# Reading mutations in a minibinder against a DUF2017 protein

The target is a DUF2017 domain-containing protein, or one domain of it, from an Opitutae bacterium. Its site is mostly helical, with an adjoining loop, and mixes acidic side chains with arginines and nonpolar patches.

Target sequence: MIKFDLQVSLSFLEALLPYLGKVLRETSGRFAGERFALPKSGDEDLNAAWREGLIEDGRADRLTFSRLLGNPKLARGQVEIPVDDVDDVLRGMTELRIHLREHGLKSVNDEDLENGRIQIESLQQNVRIAYLGYILLAEMQERLIQEVS

Starting binder, 92 residues: DKEELKEEIREFLREELQEQVDGYREVIRIILDRKRLRYDIKLYLKHFKKFLFRNPDKIKKYLDEDGDSGISKEEVYELIEDVVDEYIDDLN

Computed backbone of the complex, before any changes:
């Protein structure tokens, strides 16, 4: 079991966690399958197996991440993740960050996002919550990687 | 001979791993986090490893057209594990 406390206010979590849950439900279950390159071998059987495997693994990642979001301890800023789930959770967070970048954050300049030079108060409300969700996921990923490294 | 086929499988796997990394970099470049990019690539290659383990017969069929090499499924599993794990370690 990996355990750590988030360093964010509970009022932010109160808004962010329902938002992330909504975004997760609205993704079509295509976490990995439509974005990733197929093998370049050109073999139709290999390519079909790869796509099907990515879709199946994406569903499993989504379920694992959904259980994390539903944990009442997370709403109190307490992260608890079974060691065997860490890779699945990290992949799900990456997929959600890609989704947020493509939809909620596409108006945000790449250099500002990479450098963290975002004036949160100047963002439209829908962009602001997407940015805060994006940063929360990034911080959770960094802590998870530190805890298992 | 058998050792020659094993080397052909290694080269095939290395080429496919490189293609997977090149394609995945395009997908994740929008995150713009270089430190996490390497970790995300490692996690993606663990998925590709699972794919390879589920499909050893397709790898044998692709490279051993006559099916008379004498290479076993267990030997293919070992090659996959060795090559993929070495490639992942080299990403650091």
């Amino acid at each position: 079991m990996i355990k750590f406390d988030l360093q964010v206010s509970l009022s932010f979590l109160e808004a962010l966690l329902p938002y992330l849950g909504k975004v997760l439900r609205e993704t079509s279950g295509r976490f990995a399958g439509e974005r990733f390159a197929l093998p370049k071998s050109g073999d139709e059987d290999l390519n079909a197996a790869w796509r099907e495997g990515l879709i199946e693994d994406g569903r499993a990642d989504r379920l694992t991440f959904s259980r994390l979001l539903g944990n009442p301890k997370l709403a109190r800023g307490q992260v608890e993740i079974p060691v065997d789930d860490v890779d699945d959770v990290l992949r799900g967070m990456t997929e959600l960050r890609i989704h947020l970048r493509e939809h909620g954050l596409k108006s945000v300049n790449d250099e500002d996002l990479e450098n963290g030079r975002i004036q949160i108060e100047s963002l439209q409300q829908n962009v602001r919550i997407a940015y805060l969700g994006y940063i929360l996921l990034a911080e959770m990923q960094e802590r998870l990687i530190q805890e298992v490294s | 001979d058998k050792e020659e086929l094993k080397e052909e499988i290694r080269e095939f796997l290395r080429e496919e791993l490189q293609e997977q990394v090149d394609g995945y970099r395009e997908v994740i470049r929008i995150i713009l986090d270089r430190k996490r990019l390497r970790y995300d690539i490692k996690l993606y290659l663990k998925h590709f490893k699972k794919f390879l383990f589920r499909n050893p017969d397709k790898i044998k069929k692709y490279l051993d057209e006559d099916g008379d090499s004498g290479i076993s499924k267990e030997e293919v599993y070992e090659l996959i594990e060795d090559v993929v794990d070495e490639y992942i370690d080299d990403l650091n």

All structures and outcomes here were computed, with each effect judged by comparing predicted interfaces, and nothing was measured. Each round mutated the parent sequence, meaning the best design up to that point.

## Round 1: I31V and L43Y

I31V with L43Y was predicted to destabilize the complex. Binder Ile31, in helix 1, had rested against target Thr94 and Ile98, and Leu43, in helix 2, against target Asp87, Leu90 and Arg91. The mutant could not be placed reliably, so neither mutation could be singled out.

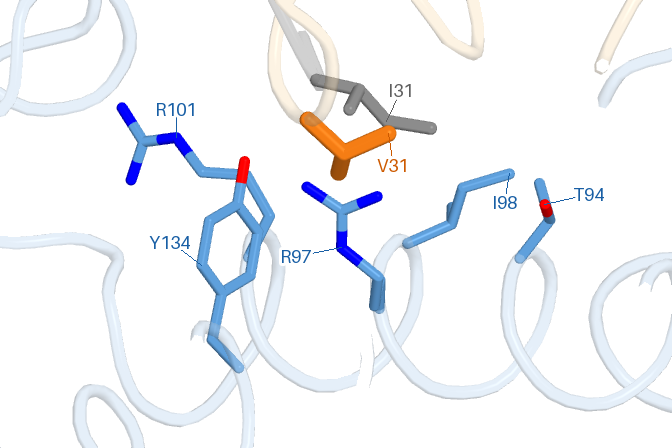
I31V near target Thr94, Ile98 and Tyr134, with the old side chain gray, the new one orange and target residues blue. Here and below, any dashes link polar atoms that lie close in one sampled model; only those that persist from model to model count as bonds in the text.

## Round 2: E16D and H47R

With E16D and H47R, the modelled interface improved, and both were carried forward. In helix 2, His47 had hydrogen-bonded to target Asp57 and Arg91. Arg47 formed salt bridges with target Asp57 and Asp61, plausibly outweighing repulsion from Arg91. In helix 1, Glu16 had only grazed the target loop, whereas Asp16 hydrogen-bonded to its backbone at Lys40. Either mutation could have contributed.

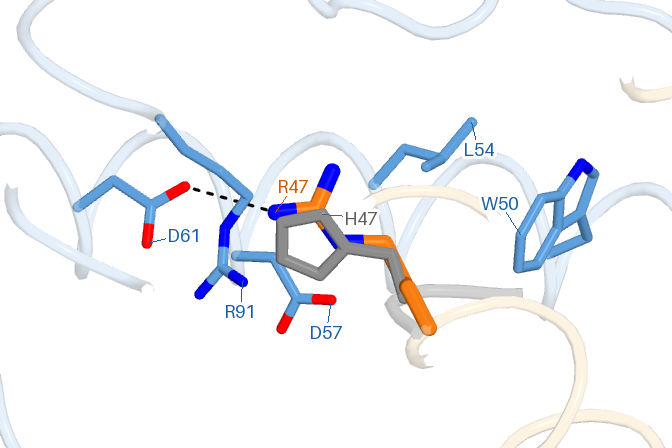
H47R with target Trp50, Asp57, Asp61 and Arg91.

## Round 3: Y24W and Y39R

Y24W and Y39R together made the modelled interface deteriorate sharply. Binder Tyr24 had originally touched target Phe36, and Tyr39 had lain against target Leu90 and Ile145. Extra bulk or a charge might suit these nonpolar partners poorly, but no dependable pose emerged to test that idea.

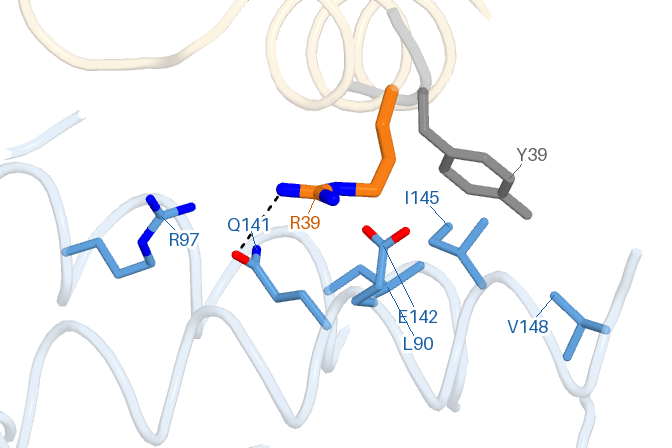
Y39R with target Leu90, Glu142 and Ile145.

## Round 4: R36L and F51Y

R36L plus F51Y was predicted to destabilize the complex. Arg36, in a binder loop, had hydrogen-bonded to the backbone of target Ala138, which a leucine side chain cannot do. Phe51, in helix 2, had met target Pro39, Leu46 and Trp50, an oily setting for an added hydroxyl. Both explanations remained tentative because the mutant's placement was uncertain.

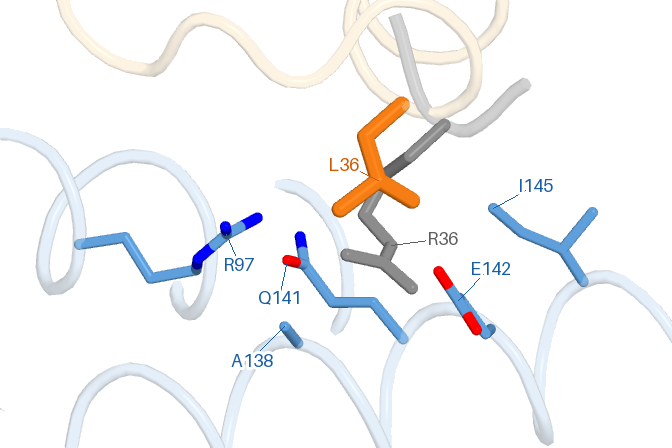
R36L with target Ala138, Gln141, Glu142 and Ile145.

## Round 5: D16E, V27W and L43T

The modelled interface deteriorated with D16E, V27W and L43T. These reversed the earlier mutation beside target Lys40, put a large ring where binder Val27 had met target Arg35 and Phe36, and shortened the side chain facing target Leu90. Crowding or lost nonpolar contact was possible, though the model gave no trustworthy arrangement.

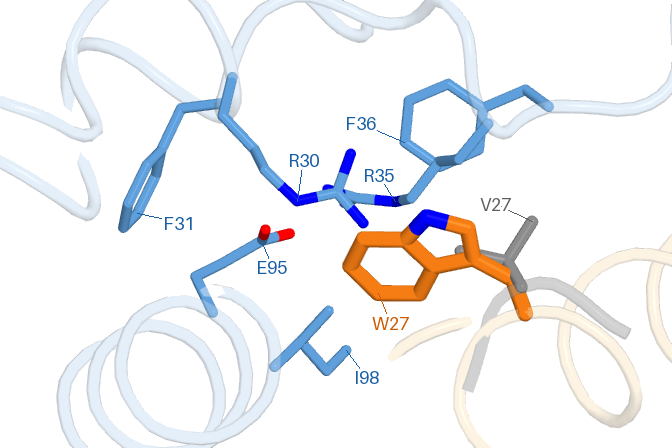
V27W with target Arg35, Phe36 and Ile98.

## Round 6: K50R and Y62V

K50R and Y62V were predicted to stabilize the complex and joined the parent sequence. The mutated residues' own contacts did not explain this. Binder Lys50 had lacked a steady partner, Arg50 approached the similarly charged target Arg91, and Val62, in helix 3, only brushed the target Ser41 that Tyr62 had leaned on.

The benefit may have come from helix 2 settling differently. Binder Leu43 gained a backbone hydrogen bond to target Arg91, while Tyr44 met Arg91 and hydrogen-bonded to target Glu95. Asp16 lost its hydrogen bond to the target loop.

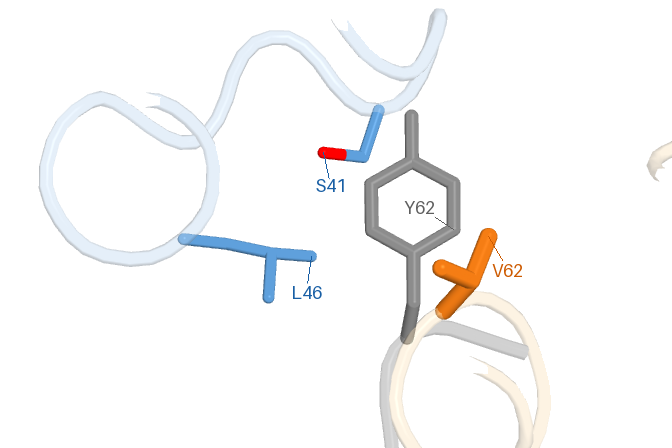
Y62V near target Ser41 and Leu46, with the old binder laid onto the new pose.

## Round 7: I31V and R54K

Combining I31V with R54K was predicted to destabilize the complex greatly. Binder Ile31 had touched target Arg97 and Ile98 and made a backbone hydrogen bond to Tyr134. Val31 still touched Ile98 and Tyr134 but lost Arg97 and that bond. In helix 2, Lys54 failed to keep Arg54's salt bridge with target Asp57. Both side chains were shorter, so lost reach was a plausible cause.

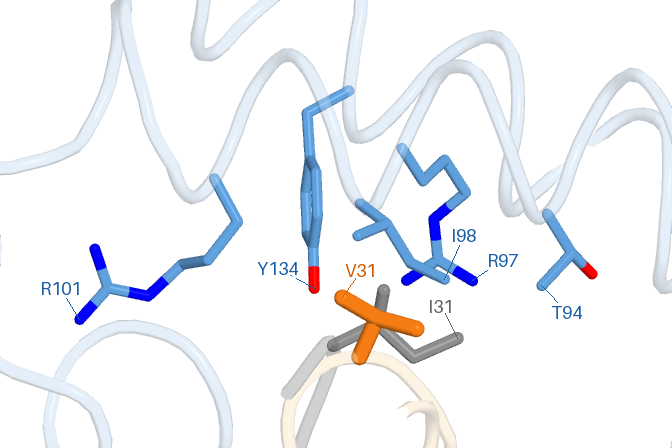
I31V with target Arg97, Ile98 and Tyr134.

## Round 8: L52W

L52W alone made the modelled interface deteriorate severely. Leu52, in helix 2, had sat against target Trp50, but the tryptophan met Leu46 instead. The hydrogen bonds from binder Leu43 and Tyr44 to target Arg91 and Glu95 also vanished, suggesting that the bulky ring disturbed the seating of the helix.

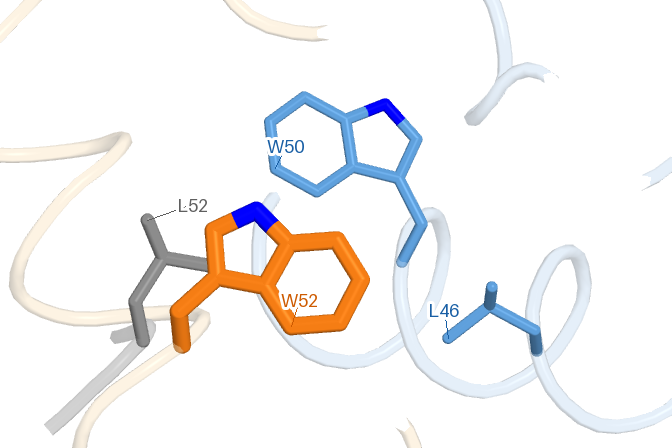
L52W with target Leu46 and Trp50.

## Round 9: I30V, R50H and I59K

A large destabilization was predicted for I30V, R50H and I59K. Binder Ile30 had fitted against target Ile98, Arg101 and Glu102, and valine offered less surface. Binder Arg50 had been near target Arg91, while Ile59 had no consistent partner. Without a credible pose, the cause stayed unresolved.

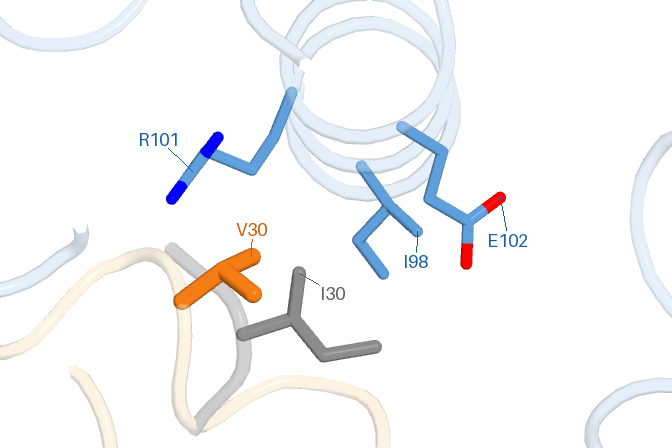
I30V with target Ile98, Arg101 and Glu102.

## Round 10: I31K and L43A

Under I31K and L43A, the modelled interface deteriorated markedly. Lysine brought positive charge to a position touching target Arg97 and Ile98, and alanine removed most of the side chain that had met target Leu90 and Arg91. Either might have been costly, but the binder's position could not be established.

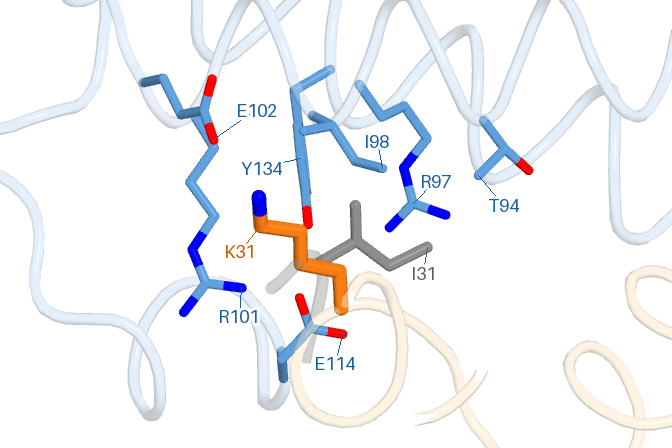
I31K with target Arg97, Ile98 and Tyr134.

## Round 11: I30R

I30R was predicted to destabilize the complex. Arg30, in helix 1, gained a salt bridge with target Asp110, but gave up isoleucine's contacts with Ile98, Arg101 and Glu102 and brought its charge near Arg101. Binder Tyr44 also lost target Arg91 and Glu95. The new ion pair apparently could not replace a close nonpolar fit.

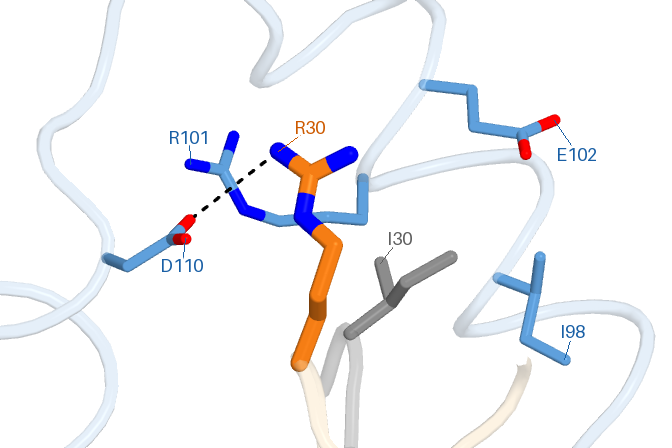
I30R with target Ile98, Arg101, Glu102 and Asp110.

## Round 12: E15D and R47F

The modelled interface deteriorated after E15D and R47F. Binder position 15 went from no steady contact to a faint one with target Lys40. Phe47 touched target Leu54, Asp57, Asp61 and Arg91, but could not keep Arg47's salt bridge with Asp61, and binder Tyr44 again lost its hydrogen bond. This suggested a preference for positive charge at 47, although the mutation was not isolated.

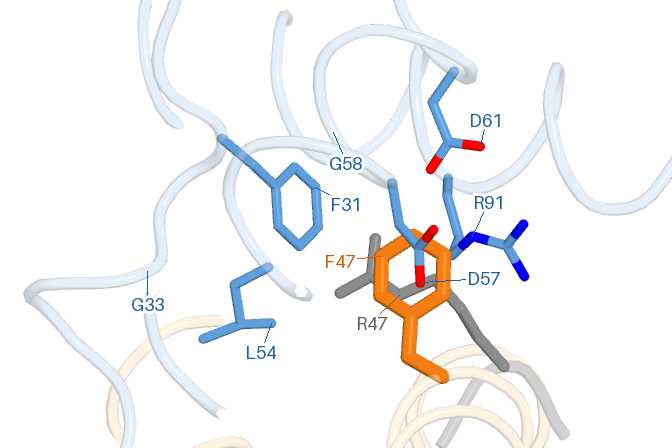
R47F with target Leu54, Asp57, Asp61 and Arg91.

## Round 13: K35R, L45V and K61R

K35R, L45V and K61R were together predicted to stabilize the complex, and all were kept. Binder positions 35 and 45 had no lasting target contact before or after. Lys61 had none either, but Arg61 formed a salt bridge with target Asp43 and touched Leu46. Its helix 3 neighbours Lys58 and Val62 gained target Trp50 and Pro39, respectively. Better anchoring of this helix was a reasonable inference, though the credit could not be divided.

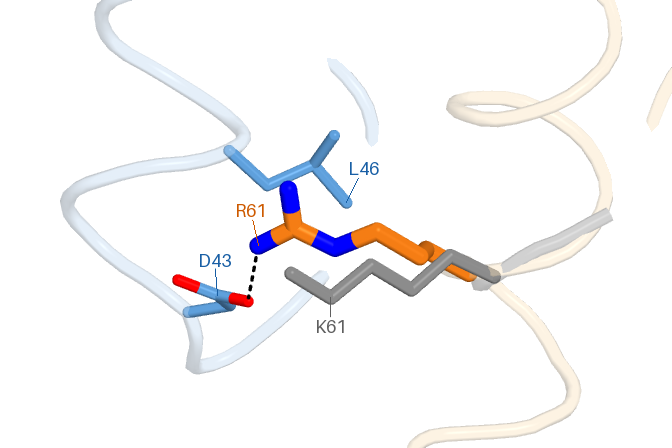
K61R with target Asp43 and Leu46.

## Round 14: F12E, Q18E and G23A

With F12E, Q18E and G23A, all in helix 1, the modelled interface deteriorated greatly. Binder Phe12 had nestled against target Pro39 and Trp50, whereas Glu12 held no steady contact. Position 18 remained unengaged, and position 23 traded a glancing contact with target Arg35 for one with Phe36. The binder shifted, and its Glu19 lost a salt bridge with target Lys40. Losing the aromatic ring was a likely contributor.

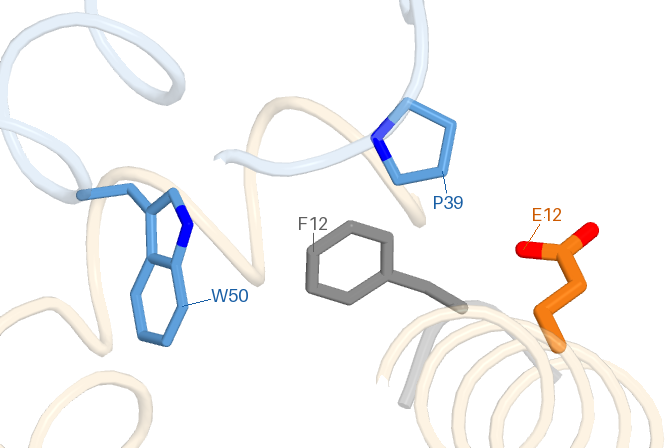
F12E with target Pro39 and Trp50.

## Round 15: D40N

D40N, in helix 2, was predicted to stabilize the complex and was retained. Asn40 preserved aspartate's hydrogen bond to target Thr94 and also fitted against that residue. Binder Arg36 exchanged a hydrogen bond to target Gln141 for a salt bridge with Glu142. A neutral amide probably cost less to bury, and may have freed Arg36 to pair with the target.

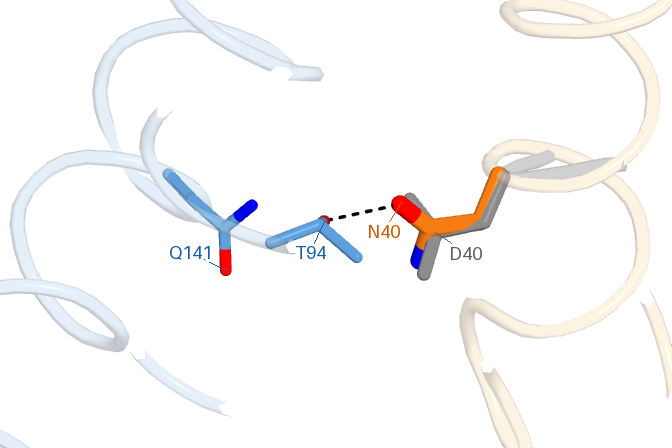
D40N with target Thr94 and Gln141.

## What the predictions favor

The best design overall came from round 15 and carried E16D, K35R, D40N, L45V, H47R, K50R, K61R and Y62V. Its modelled interface was confidently placed and far better than the starting one.

Final binder: DKEELKEEIREFLREDLQEQVDGYREVIRIILDRRRLRYNIKLYVKRFKRFLFRNPDKIKRVLDEDGDSGISKEEVYELIEDVVDEYIDDLN

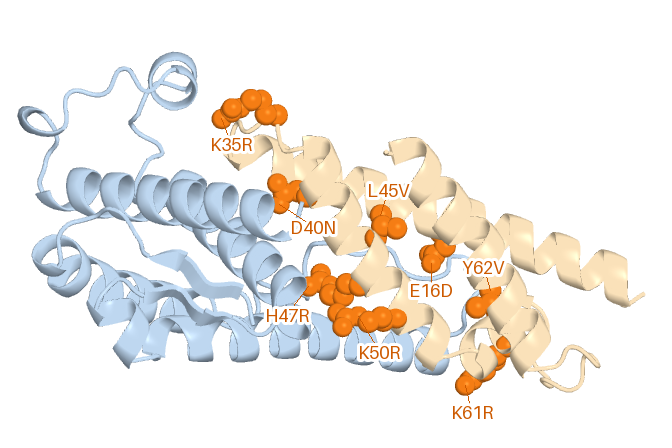
The final complex, with the target pale blue, the binder pale orange and side chains that differ from the start as orange spheres.

The predictions favored nonpolar binder residues at two target patches: Ile30 and Ile31 around Ile98, and Phe12, Phe51 and Leu52 around Trp50. Between them, helix 2 offered Leu43 to target Leu90 and Arg91, Tyr44 to Glu95, and neutral Asn40 to Thr94.

Binder arginines suited the acidic residues, with positions 36, 47, 50, 54 and 61 pairing with target Glu142, Asp61, Asp88, Asp57 and Asp43, respectively.

Single mutations argued against arginine at binder position 30, tryptophan at 52 and aspartate at 40. Combined mutations gave weaker grounds to avoid charge at 12 or 31, shorter side chains at 31 or 43, and loss of arginine at 36, 47 or 54. Overall, the predictions favored keeping the nonpolar fit intact and pairing charges around it.